Redesigning a minibinder against a PAZ domain from Caenorhabditis remanei

The target is a PAZ domain-containing protein from the nematode Caenorhabditis remanei, and the chain used here may be one domain of a longer protein. PAZ domains are best known for holding the 3' ends of small RNAs. The binder is a minibinder of 77 residues.

Target sequence: MNNSESLRHFLNRECPRWDLRNNIPLVNDRLASFGNLSVSFLHRPQRDPILGRIVIERFNAMDAYFWYRRCKKWMSIEDYFLVHYGYDVRYPKGYVCRLLPAEYKEADCEVGSDNLFPLEVLLINH

Starting binder sequence: GETVEFTVKGERGATVLYNSVYELGFRVIKAGKESDDIWALIVEVESEEEKKRAEAIYKAFLALSDEEFEELYEKYN

Folding the sequences together gives this model.
């Protein structure tokens, strides 16, 4: 529909070597300098884009967890995306991102399920 | 907002600490495994007073006896 690119492609252009863990603070400073970006998601393409600031977290989709209070269990972001969205994360060792301000919250999910995304699912709209 | 980060050993410890801060009104904005046996919980704080309160909860958690820990674990799990 509009001009969009994956966050990975955007970072490859704007933040060389963004994937090195030591660079995360510098990458987040650079992302903050762009302010709110128009963001769409691969796992829910019918939803309207949202405006937000992107923050990269040091945890991978397979290692980032939230407490799923309904089942009294820790659930990884990778598992959550498969179970709830049917989305099989392609890069489980890829970072997760937060989108600020947090716009989604499920009553039974305490951390991350509404505010943490595998980096691979974010699209930047221009 | 500001954050504080707490490290804790094991999934059981993460469960107890998470629920202890949650019940006292704190938001854990992310959790993750640093290794198979080490977890990190990142807690959002809005003031220096909240930071001190969150740190006090963590210190109390670290001081739990085995009996106190098991009691809390069964409460939350």
């Amino acid at each position: 529909m509009n001009n969009s690119e994956s966050l990975r492609h955007f970072l490859n252009r704007e933040c060389p070597r963004w994937d090195l863990r030591n660079n995360i603070p510098l990458v987040n400073d650079r992302l903050a300098s762009f302010g709110n970006l128009s963001v769409s998601f691969l796992h829910r393409p019918q939803r309207d884009p949202i405006l937000g600031r992107i923050v990269i977290e040091r945890f991978n989709a397979m290692d980032a967890y939230f407490w799923y209070r309904r089942c009294k269990k820790w659930m990884s972001i990778e598992d959550y995306f498969l179970v709830h969205y049917g989305y099989d994360v392609r890069y489980p060792k890829g970072y997760v991102c937060r989108l600020l301000p947090a716009e989604y919250k499920e009553a039974d999910c305490e951390v991350g399920s509404d505010n943490l995304f595998p980096l691979e699912v974010l699209l930047i709209n221009h | 907002g500001e954050t504080v980060e707490f490290t804790v050993k094991g999934e059981r410890g993460a469960t107890v600490l998470y629920n202890s801060v949650y019940e006292l009104g704190f938001r854990v904005i992310k959790a993750g495994k640093e290794s198979d046996d080490i977890w990190a919980l990142i807690v959002e704080v809005e003031s220096e007073e909240e930071k001190k309160r969150a740190e006090a909860i963590y210190k109390a958690f670290l001081a739990l006896s085995d009996e106190e820990f098991e009691e809390l674990y069964e409460k939350y799990n």

Every structure and every change in binding described here is computed, not measured. Whether any of these designs binds in reality is unknown.

The site on the target combines aromatic, greasy and charged side chains. Tyr65, Trp67 and Trp74 lie in strands and give it broad aromatic surfaces, while Phe59 sits in a loop beside Glu57 and Arg58. Ala64, Arg98 and Leu116 are also in strands, and Asn115 is in a helix.

The starting binder meets this site with its first helix and three strands. From the helix, Glu11, Ala14, Thr15 and Tyr18 reach the target's tryptophans. On strand 2, Ala31 and Lys33 make backbone hydrogen bonds with the target's Tyr65 and Asp63, and Lys30 and Glu34 contact the loop around Phe59. Glu5 on strand 1 forms a salt bridge with the target's Arg58, and on strand 3 Trp39 lies against Tyr65 and Trp74. Each mutant below is compared with the working design, the best one found up to that point.

1. The first mutant is E34K, on strand 2 of the binder. Glu34 forms a salt bridge with the target's Arg58 and also rests against Phe59. Lysine reverses the charge at this position. The mutant is a far poorer predicted binder, so the working design keeps Glu34. The model no longer places the complex with any certainty, which leaves no new contacts to read. A likely reason is repulsion, since the mutation brings a positive charge up to the positively charged Arg58.

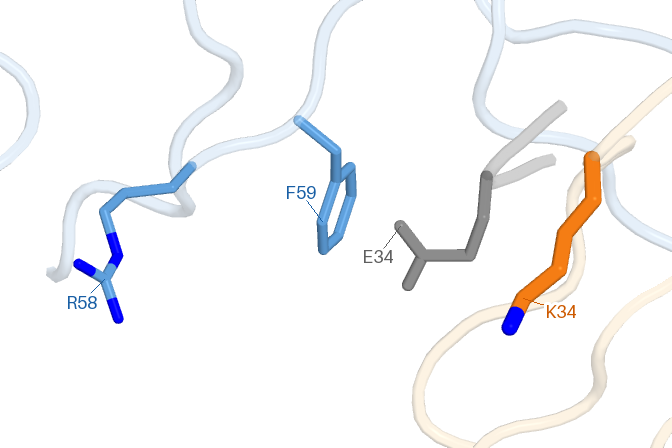
Close-up of E34K, with the old side chain in gray, the new one in orange and the target's Arg58 and Phe59 in blue. Here and below, any dashes link polar atoms that lie close in one sampled model; some don't hold up in repeat predictions, and the text doesn't count them.

2. E5D changes strand 1, where Glu5 forms its own salt bridge with the target's Arg58. Aspartate carries the same negative charge on a side chain one carbon shorter. This gives a poorer predicted binder, and Glu5 stays. Asp5 still forms the salt bridge in the model. Nearby, the binder's Lys30 now touches the target's Phe59 and is no longer close to Arg98. The listed contacts do not clearly explain the loss, though the shorter reach of aspartate may make the pairing with Arg58 less favorable.

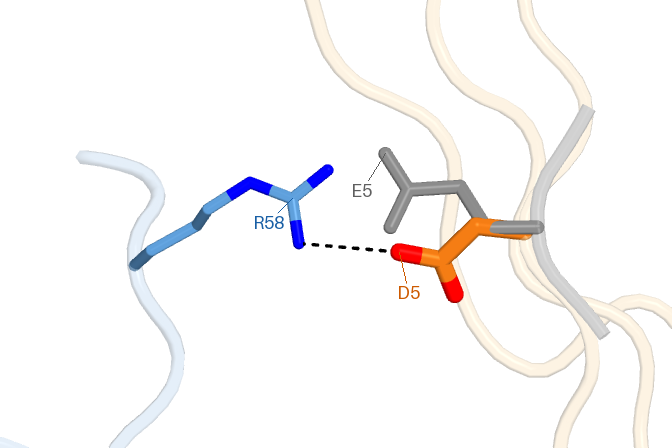
Close-up of E5D, with the target's Arg58.

3. In A31F, a small residue in the middle of strand 2 becomes a large aromatic one. Ala31 makes a backbone hydrogen bond with the target's Tyr65, and its side chain lies against Trp74. With phenylalanine here the design is a far poorer predicted binder, and the working design is unchanged. The predicted pose is too uncertain to show what Phe31 touches. Size is the probable problem: alanine sits close against the target, and a much bulkier ring may not fit in the same space.

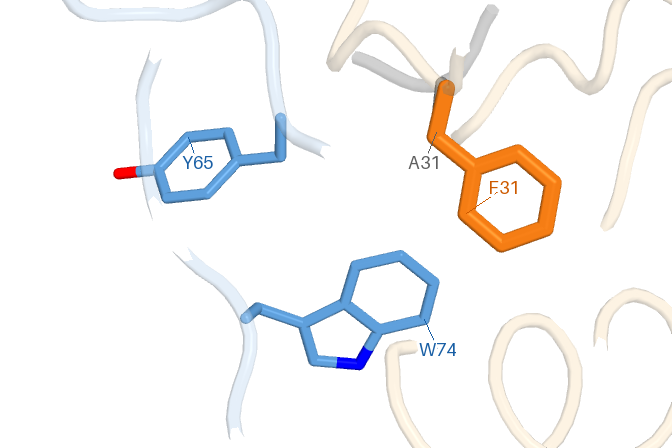
Close-up of A31F, with the target's Tyr65 and Trp74.

4. L24E lies near the end of the first helix. Leu24 has no lasting contact with the target, so this mutation exchanges a greasy side chain for a charged one away from the modelled interface. The result is a better predicted binder, and L24E is carried forward into the working design. Glu24 makes no lasting contact with the target either. The contacts therefore offer no explanation for the gain, and it is safest to leave the cause open.

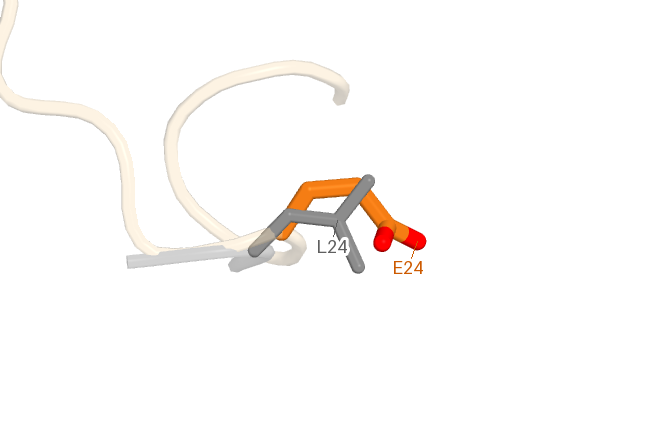
Close-up of L24E, where no target residue is close enough to be drawn.

5. Next comes L41K, on strand 3. Leu41 only grazes the target's Trp74, and lysine would put a positive charge in place of its greasy side chain. Predicted binding is far poorer for this mutant, and Leu41 is kept. No trustworthy pose comes with the prediction, so the fate of the contact with Trp74 cannot be read. One plausible reason is polarity, because a charged side chain is a less natural neighbor for a broad aromatic surface than leucine is.

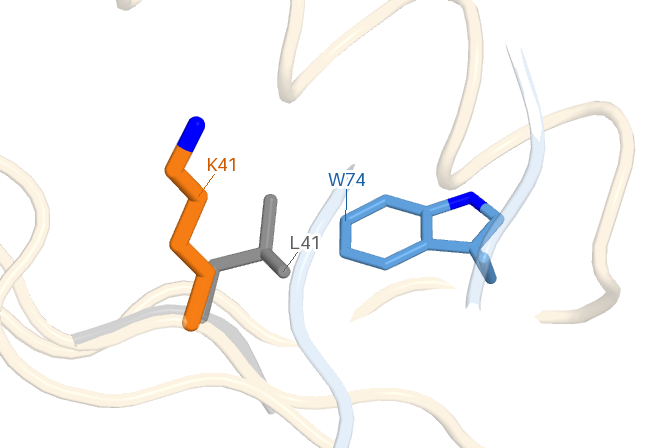
Close-up of L41K, with the variant laid onto the earlier design's pose and the target's Trp74 shown.

6. A31P returns to the middle of strand 2. As before, Ala31 contributes a backbone hydrogen bond with the target's Tyr65 and a side chain resting on Trp74. Proline is a far poorer predicted binder than the working design, which keeps its alanine. Yet the model retains the hydrogen bond, and Pro31 touches Tyr65, Phe66 and Trp74. The binder's Lys30 does lose its close packing against the target's Glu57. That seems a small change beside so large a drop, so the contacts do not account for the result.

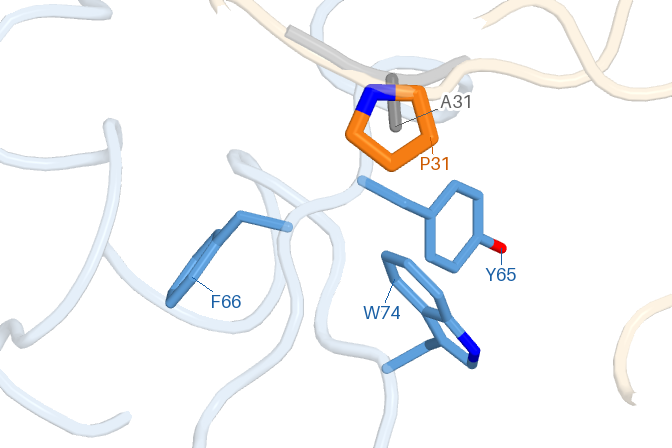
Close-up of A31P, with the target's Tyr65, Phe66 and Trp74.

7. The double mutant E5S/E34R alters both of the binder's partners for Arg58. In the working design, Glu5 and Glu34 each form a salt bridge with that target residue, and Glu34 also touches Phe59. Together the two mutations make a far poorer predicted binder, and neither is adopted. Ser5 and Arg34 both lack a lasting contact with the target. The likely reason is charge: two negative side chains near Arg58 are gone, and one has been replaced by a positive one. This mutant cannot show how much each mutation contributes.

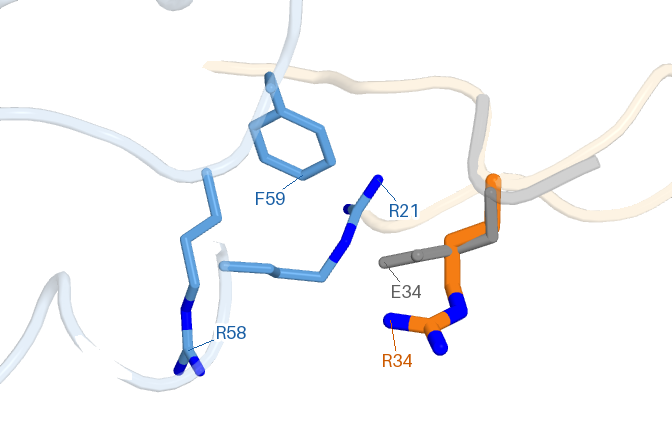
Close-up of E34R, with the target's Arg21, Arg58 and Phe59.

8. E5G removes the side chain at position 5 altogether. What is at stake is again the salt bridge between the binder's Glu5 and the target's Arg58. Here too the mutant is a far poorer predicted binder, and the working design holds on to Glu5. The model gives no dependable pose for the complex. Glycine has no charge to offer Arg58, so loss of the salt bridge is a reasonable, though unproven, explanation.

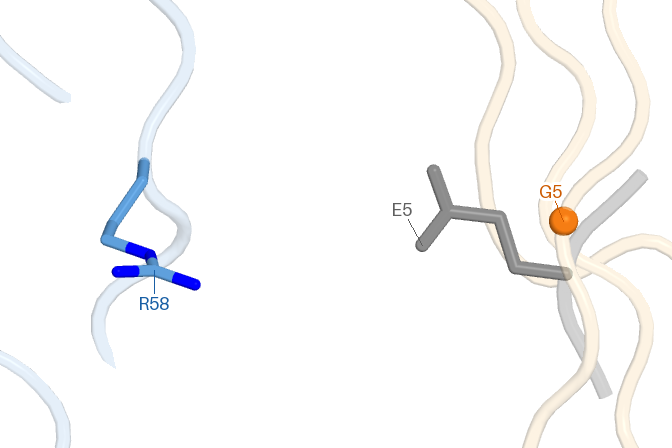
Close-up of E5G, with the target's Arg58.

9. A31F/E34V pairs two mutations on strand 2. Ala31 hydrogen-bonds through its backbone to the target's Tyr65 and lies against Trp74, while Glu34 holds Arg58 in a salt bridge and touches Phe59. The pair yields a far poorer predicted binder, so both original residues remain. Again the pose is too uncertain for contacts to be assigned. A31F alone also brought a large drop, so the bulky ring may be enough to cause this one. The effect of E34V cannot be separated from it.

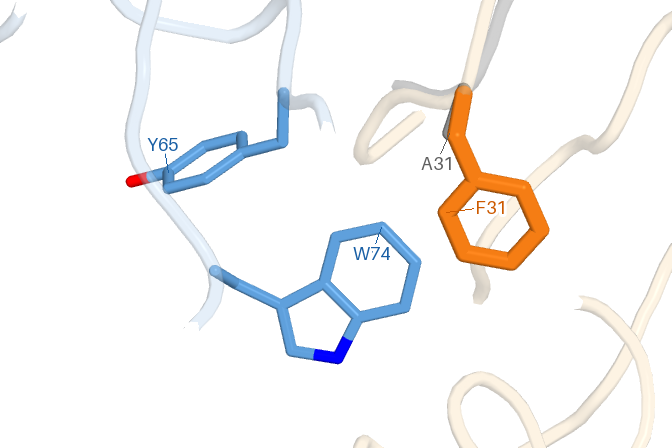
Close-up of A31F in the double mutant, with the target's Tyr65 and Trp74.

10. E11F moves to the first helix, where the side chain of Glu11 lies along the target's Trp74. Phenylalanine would place an aromatic ring beside that tryptophan. The mutant turns out to be a poorer predicted binder, and Glu11 is retained. Phe11 still rests against Trp74 in the model, so the main contact survives the mutation. Nothing in the contacts explains the loss. The case does show that adding an aromatic residue next to another is no guarantee of a predicted gain.

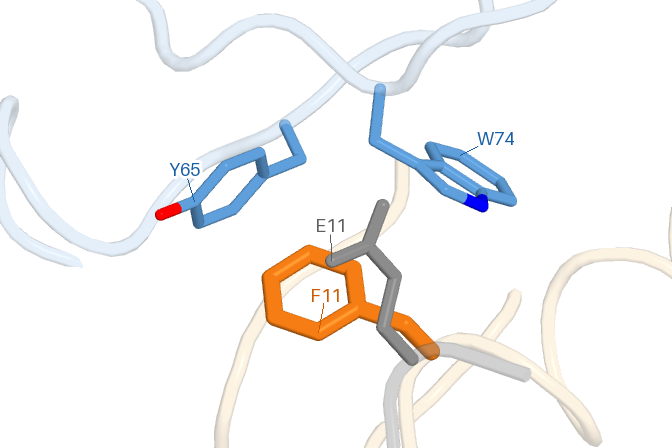
Close-up of E11F, with the target's Tyr65 and Trp74.

11. K30F/E34L replaces two charged residues on strand 2 with greasy ones. Lys30 pairs with the target's Glu57 but also sits near the like-charged Arg98. Glu34 has its salt bridge with Arg58 and its contact with Phe59. This mutant is a better predicted binder, and both mutations enter the working design. Phe30 now touches the target's Glu57, Phe59, Ala64 and Leu116, and Leu34 keeps the contact with Phe59. Elsewhere, the binder's Ile29 meets Arg98 and Lys33 meets Asp63. Greasy contact with Phe59 and its neighbors probably outweighs the lost salt bridges, but the two mutations were not tested apart.

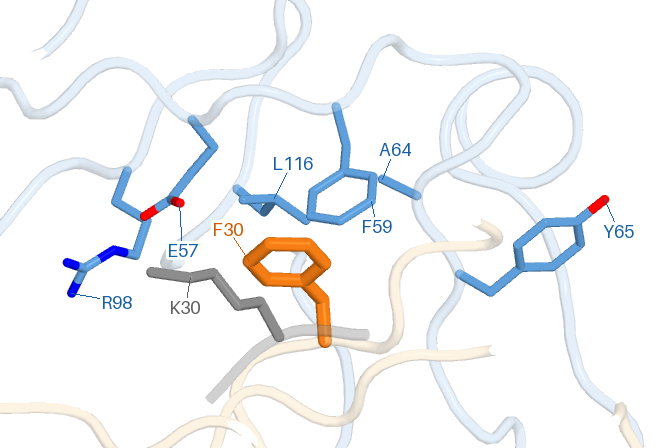
Close-up of K30F, with the target's Glu57, Phe59, Ala64, Tyr65, Arg98 and Leu116.

12. V28N sits in the loop just before strand 2. Val28 has no lasting contact with the target, and asparagine makes the position polar. The outcome is a better predicted binder, and V28N joins the working design. Asn28 itself only brushes the target's Asn115. Larger shifts appear elsewhere: Leu41 settles against Trp74, Ile42 against Phe59, and Glu44 forms a salt bridge with Arg98. Meanwhile Ile29 leaves Arg98 and Phe30 leaves Ala64. The gain may come from these strand 3 contacts more than from Asn28, though the model cannot prove it.

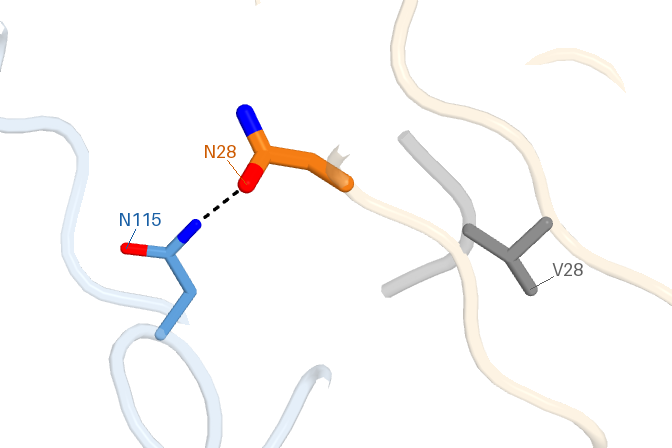
Close-up of V28N, with the old binder laid onto the new pose and the target's Asn115 shown.

13. R27A/F30L tests a loop residue and a strand residue together. Arg27 has no lasting contact in the working design, whereas Phe30 touches the target's Glu57, Phe59 and Leu116. The double mutant is a far poorer predicted binder, and both residues stay as they were. Ala27 only skims Asp114, and Leu30 keeps Glu57 and Phe59 but loses Leu116. The binder's Ala40 gains Phe59, while Leu41 loses Trp74 and Glu44 loses its salt bridge with Arg98. The smaller side chain at position 30 may contribute, but R27A could matter too.

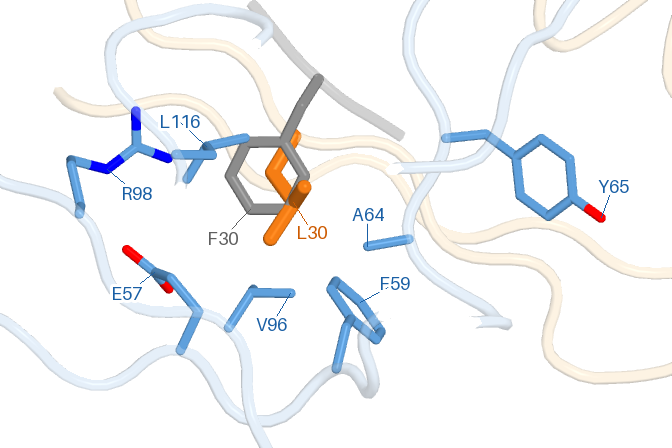
Close-up of F30L, with the target's Glu57, Phe59, Ala64, Tyr65, Val96, Arg98 and Leu116.

14. A60S is a small, slightly polar change in the binder's second helix. Ala60 makes no lasting contact with the target. Predicted binding is about the same as before, and the working design is left alone. Ser60 does not reach the target either. The simplest reading is that a mild change away from the interface has little to act on.

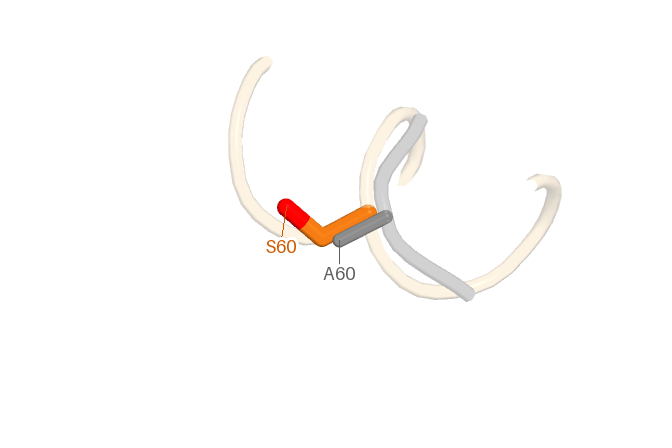
Close-up of A60S, where no target residue is close enough to be drawn.

15. With D36E, the loop between strands 2 and 3 gains a slightly longer side chain of the same charge. Asp36 has no lasting contact with the target. The mutant is neither a better nor a poorer predicted binder to any clear degree, and Asp36 is kept. Glu36 also stays clear of the target. Since charge is preserved and no contact is involved, a flat result is unsurprising.

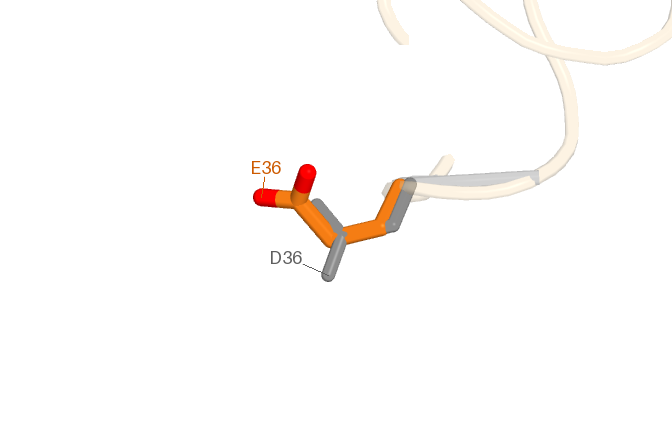
Close-up of D36E, where no target residue is close enough to be drawn.

16. E11S/F30A trims two side chains that touch the target. Glu11 lies against Trp74, and Phe30 covers Glu57, Phe59 and Leu116. Their joint replacement makes a far poorer predicted binder, so neither mutation is kept. Ser11 merely grazes Trp74, Ala30 reaches only Leu116, and the binder's Leu41 loses its contact with Trp74. The likely reason is lost contact area, because both new side chains are much smaller. How the loss divides between the two positions is unknown.

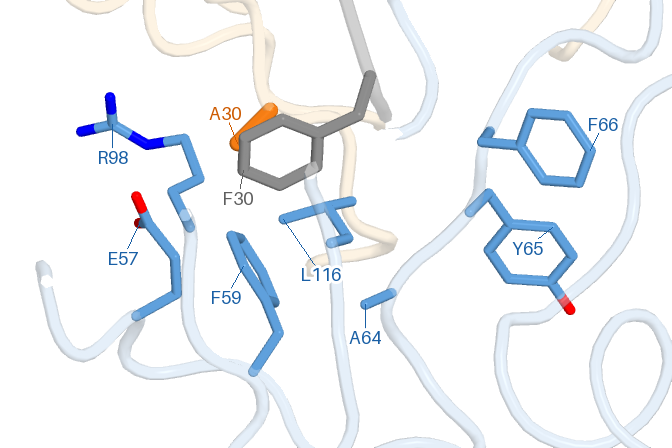
Close-up of F30A, with the target's Glu57, Phe59, Ala64, Tyr65, Phe66, Arg98 and Leu116.

17. E44Q, on strand 3, swaps a charged side chain for a neutral one of similar size. Glu44 forms a salt bridge with the target's Arg98 in the working design. Without that charge, the mutant is a far poorer predicted binder, and Glu44 remains. The pose is not reliable enough to show where Gln44 goes. As the two side chains are so alike in size, the missing negative charge opposite Arg98 is the likeliest reason.

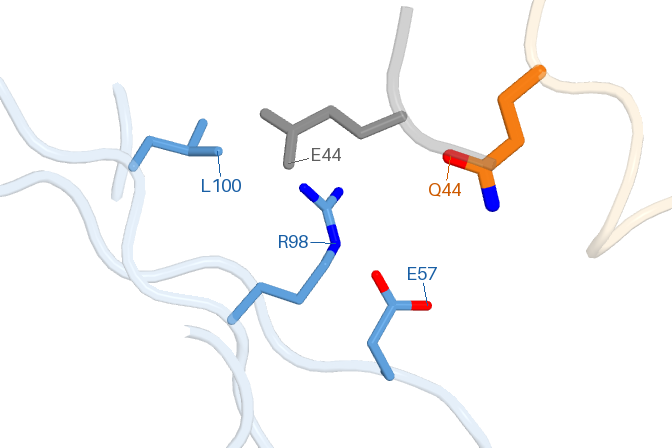
Close-up of E44Q, with the variant laid onto the earlier design's pose and the target's Glu57, Arg98 and Leu100 shown.

The best design overall is the one reached with V28N. It carries L24E, K30F, E34L and V28N, and is a far better predicted binder than the starting design.

Final binder sequence: GETVEFTVKGERGATVLYNSVYEEGFRNIFAGKLSDDIWALIVEVESEEEKKRAEAIYKAFLALSDEEFEELYEKYN

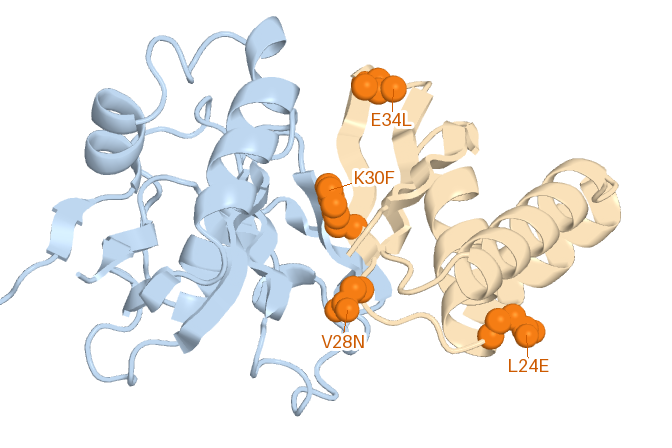
The whole final complex, with the target in pale blue, the binder in pale orange and the side chains that differ from the start shown as orange spheres.

What does this target want from a binder? The predictions favor a strand 2 that lies close to the target's Tyr65 and Trp74, with a small residue at position 31. Both larger replacements there, phenylalanine and proline, fared far worse. Close by, they favor greasy side chains facing Phe59 and Leu116. Phenylalanine at 30 and leucine at 34 arrived together, so their shares are unknown. Leucine and alanine at 30 both did far worse, but each came with a second mutation.

Charge matters around the edges. A full-length glutamate at position 5 suits the target's Arg58, as every replacement tried there lost ground, although serine was tested only alongside E34R. Position 34 can give up its negative charge when leucine comes in with Phe30, but positive residues there are best avoided. Glutamate at position 44 is favored opposite Arg98.

The target's tryptophans are served by Glu11, Ala14, Thr15 and Tyr18 on the helix and by Trp39 and Leu41 on strand 3. Of these, only positions 11 and 41 were varied: Glu11 did better than phenylalanine, and leucine at 41 did far better than lysine. The others look important from their contacts alone. Away from the main contacts, glutamate at 24 and asparagine at 28 are favored for reasons the model leaves unclear, while positions 36 and 60 tolerated mild changes.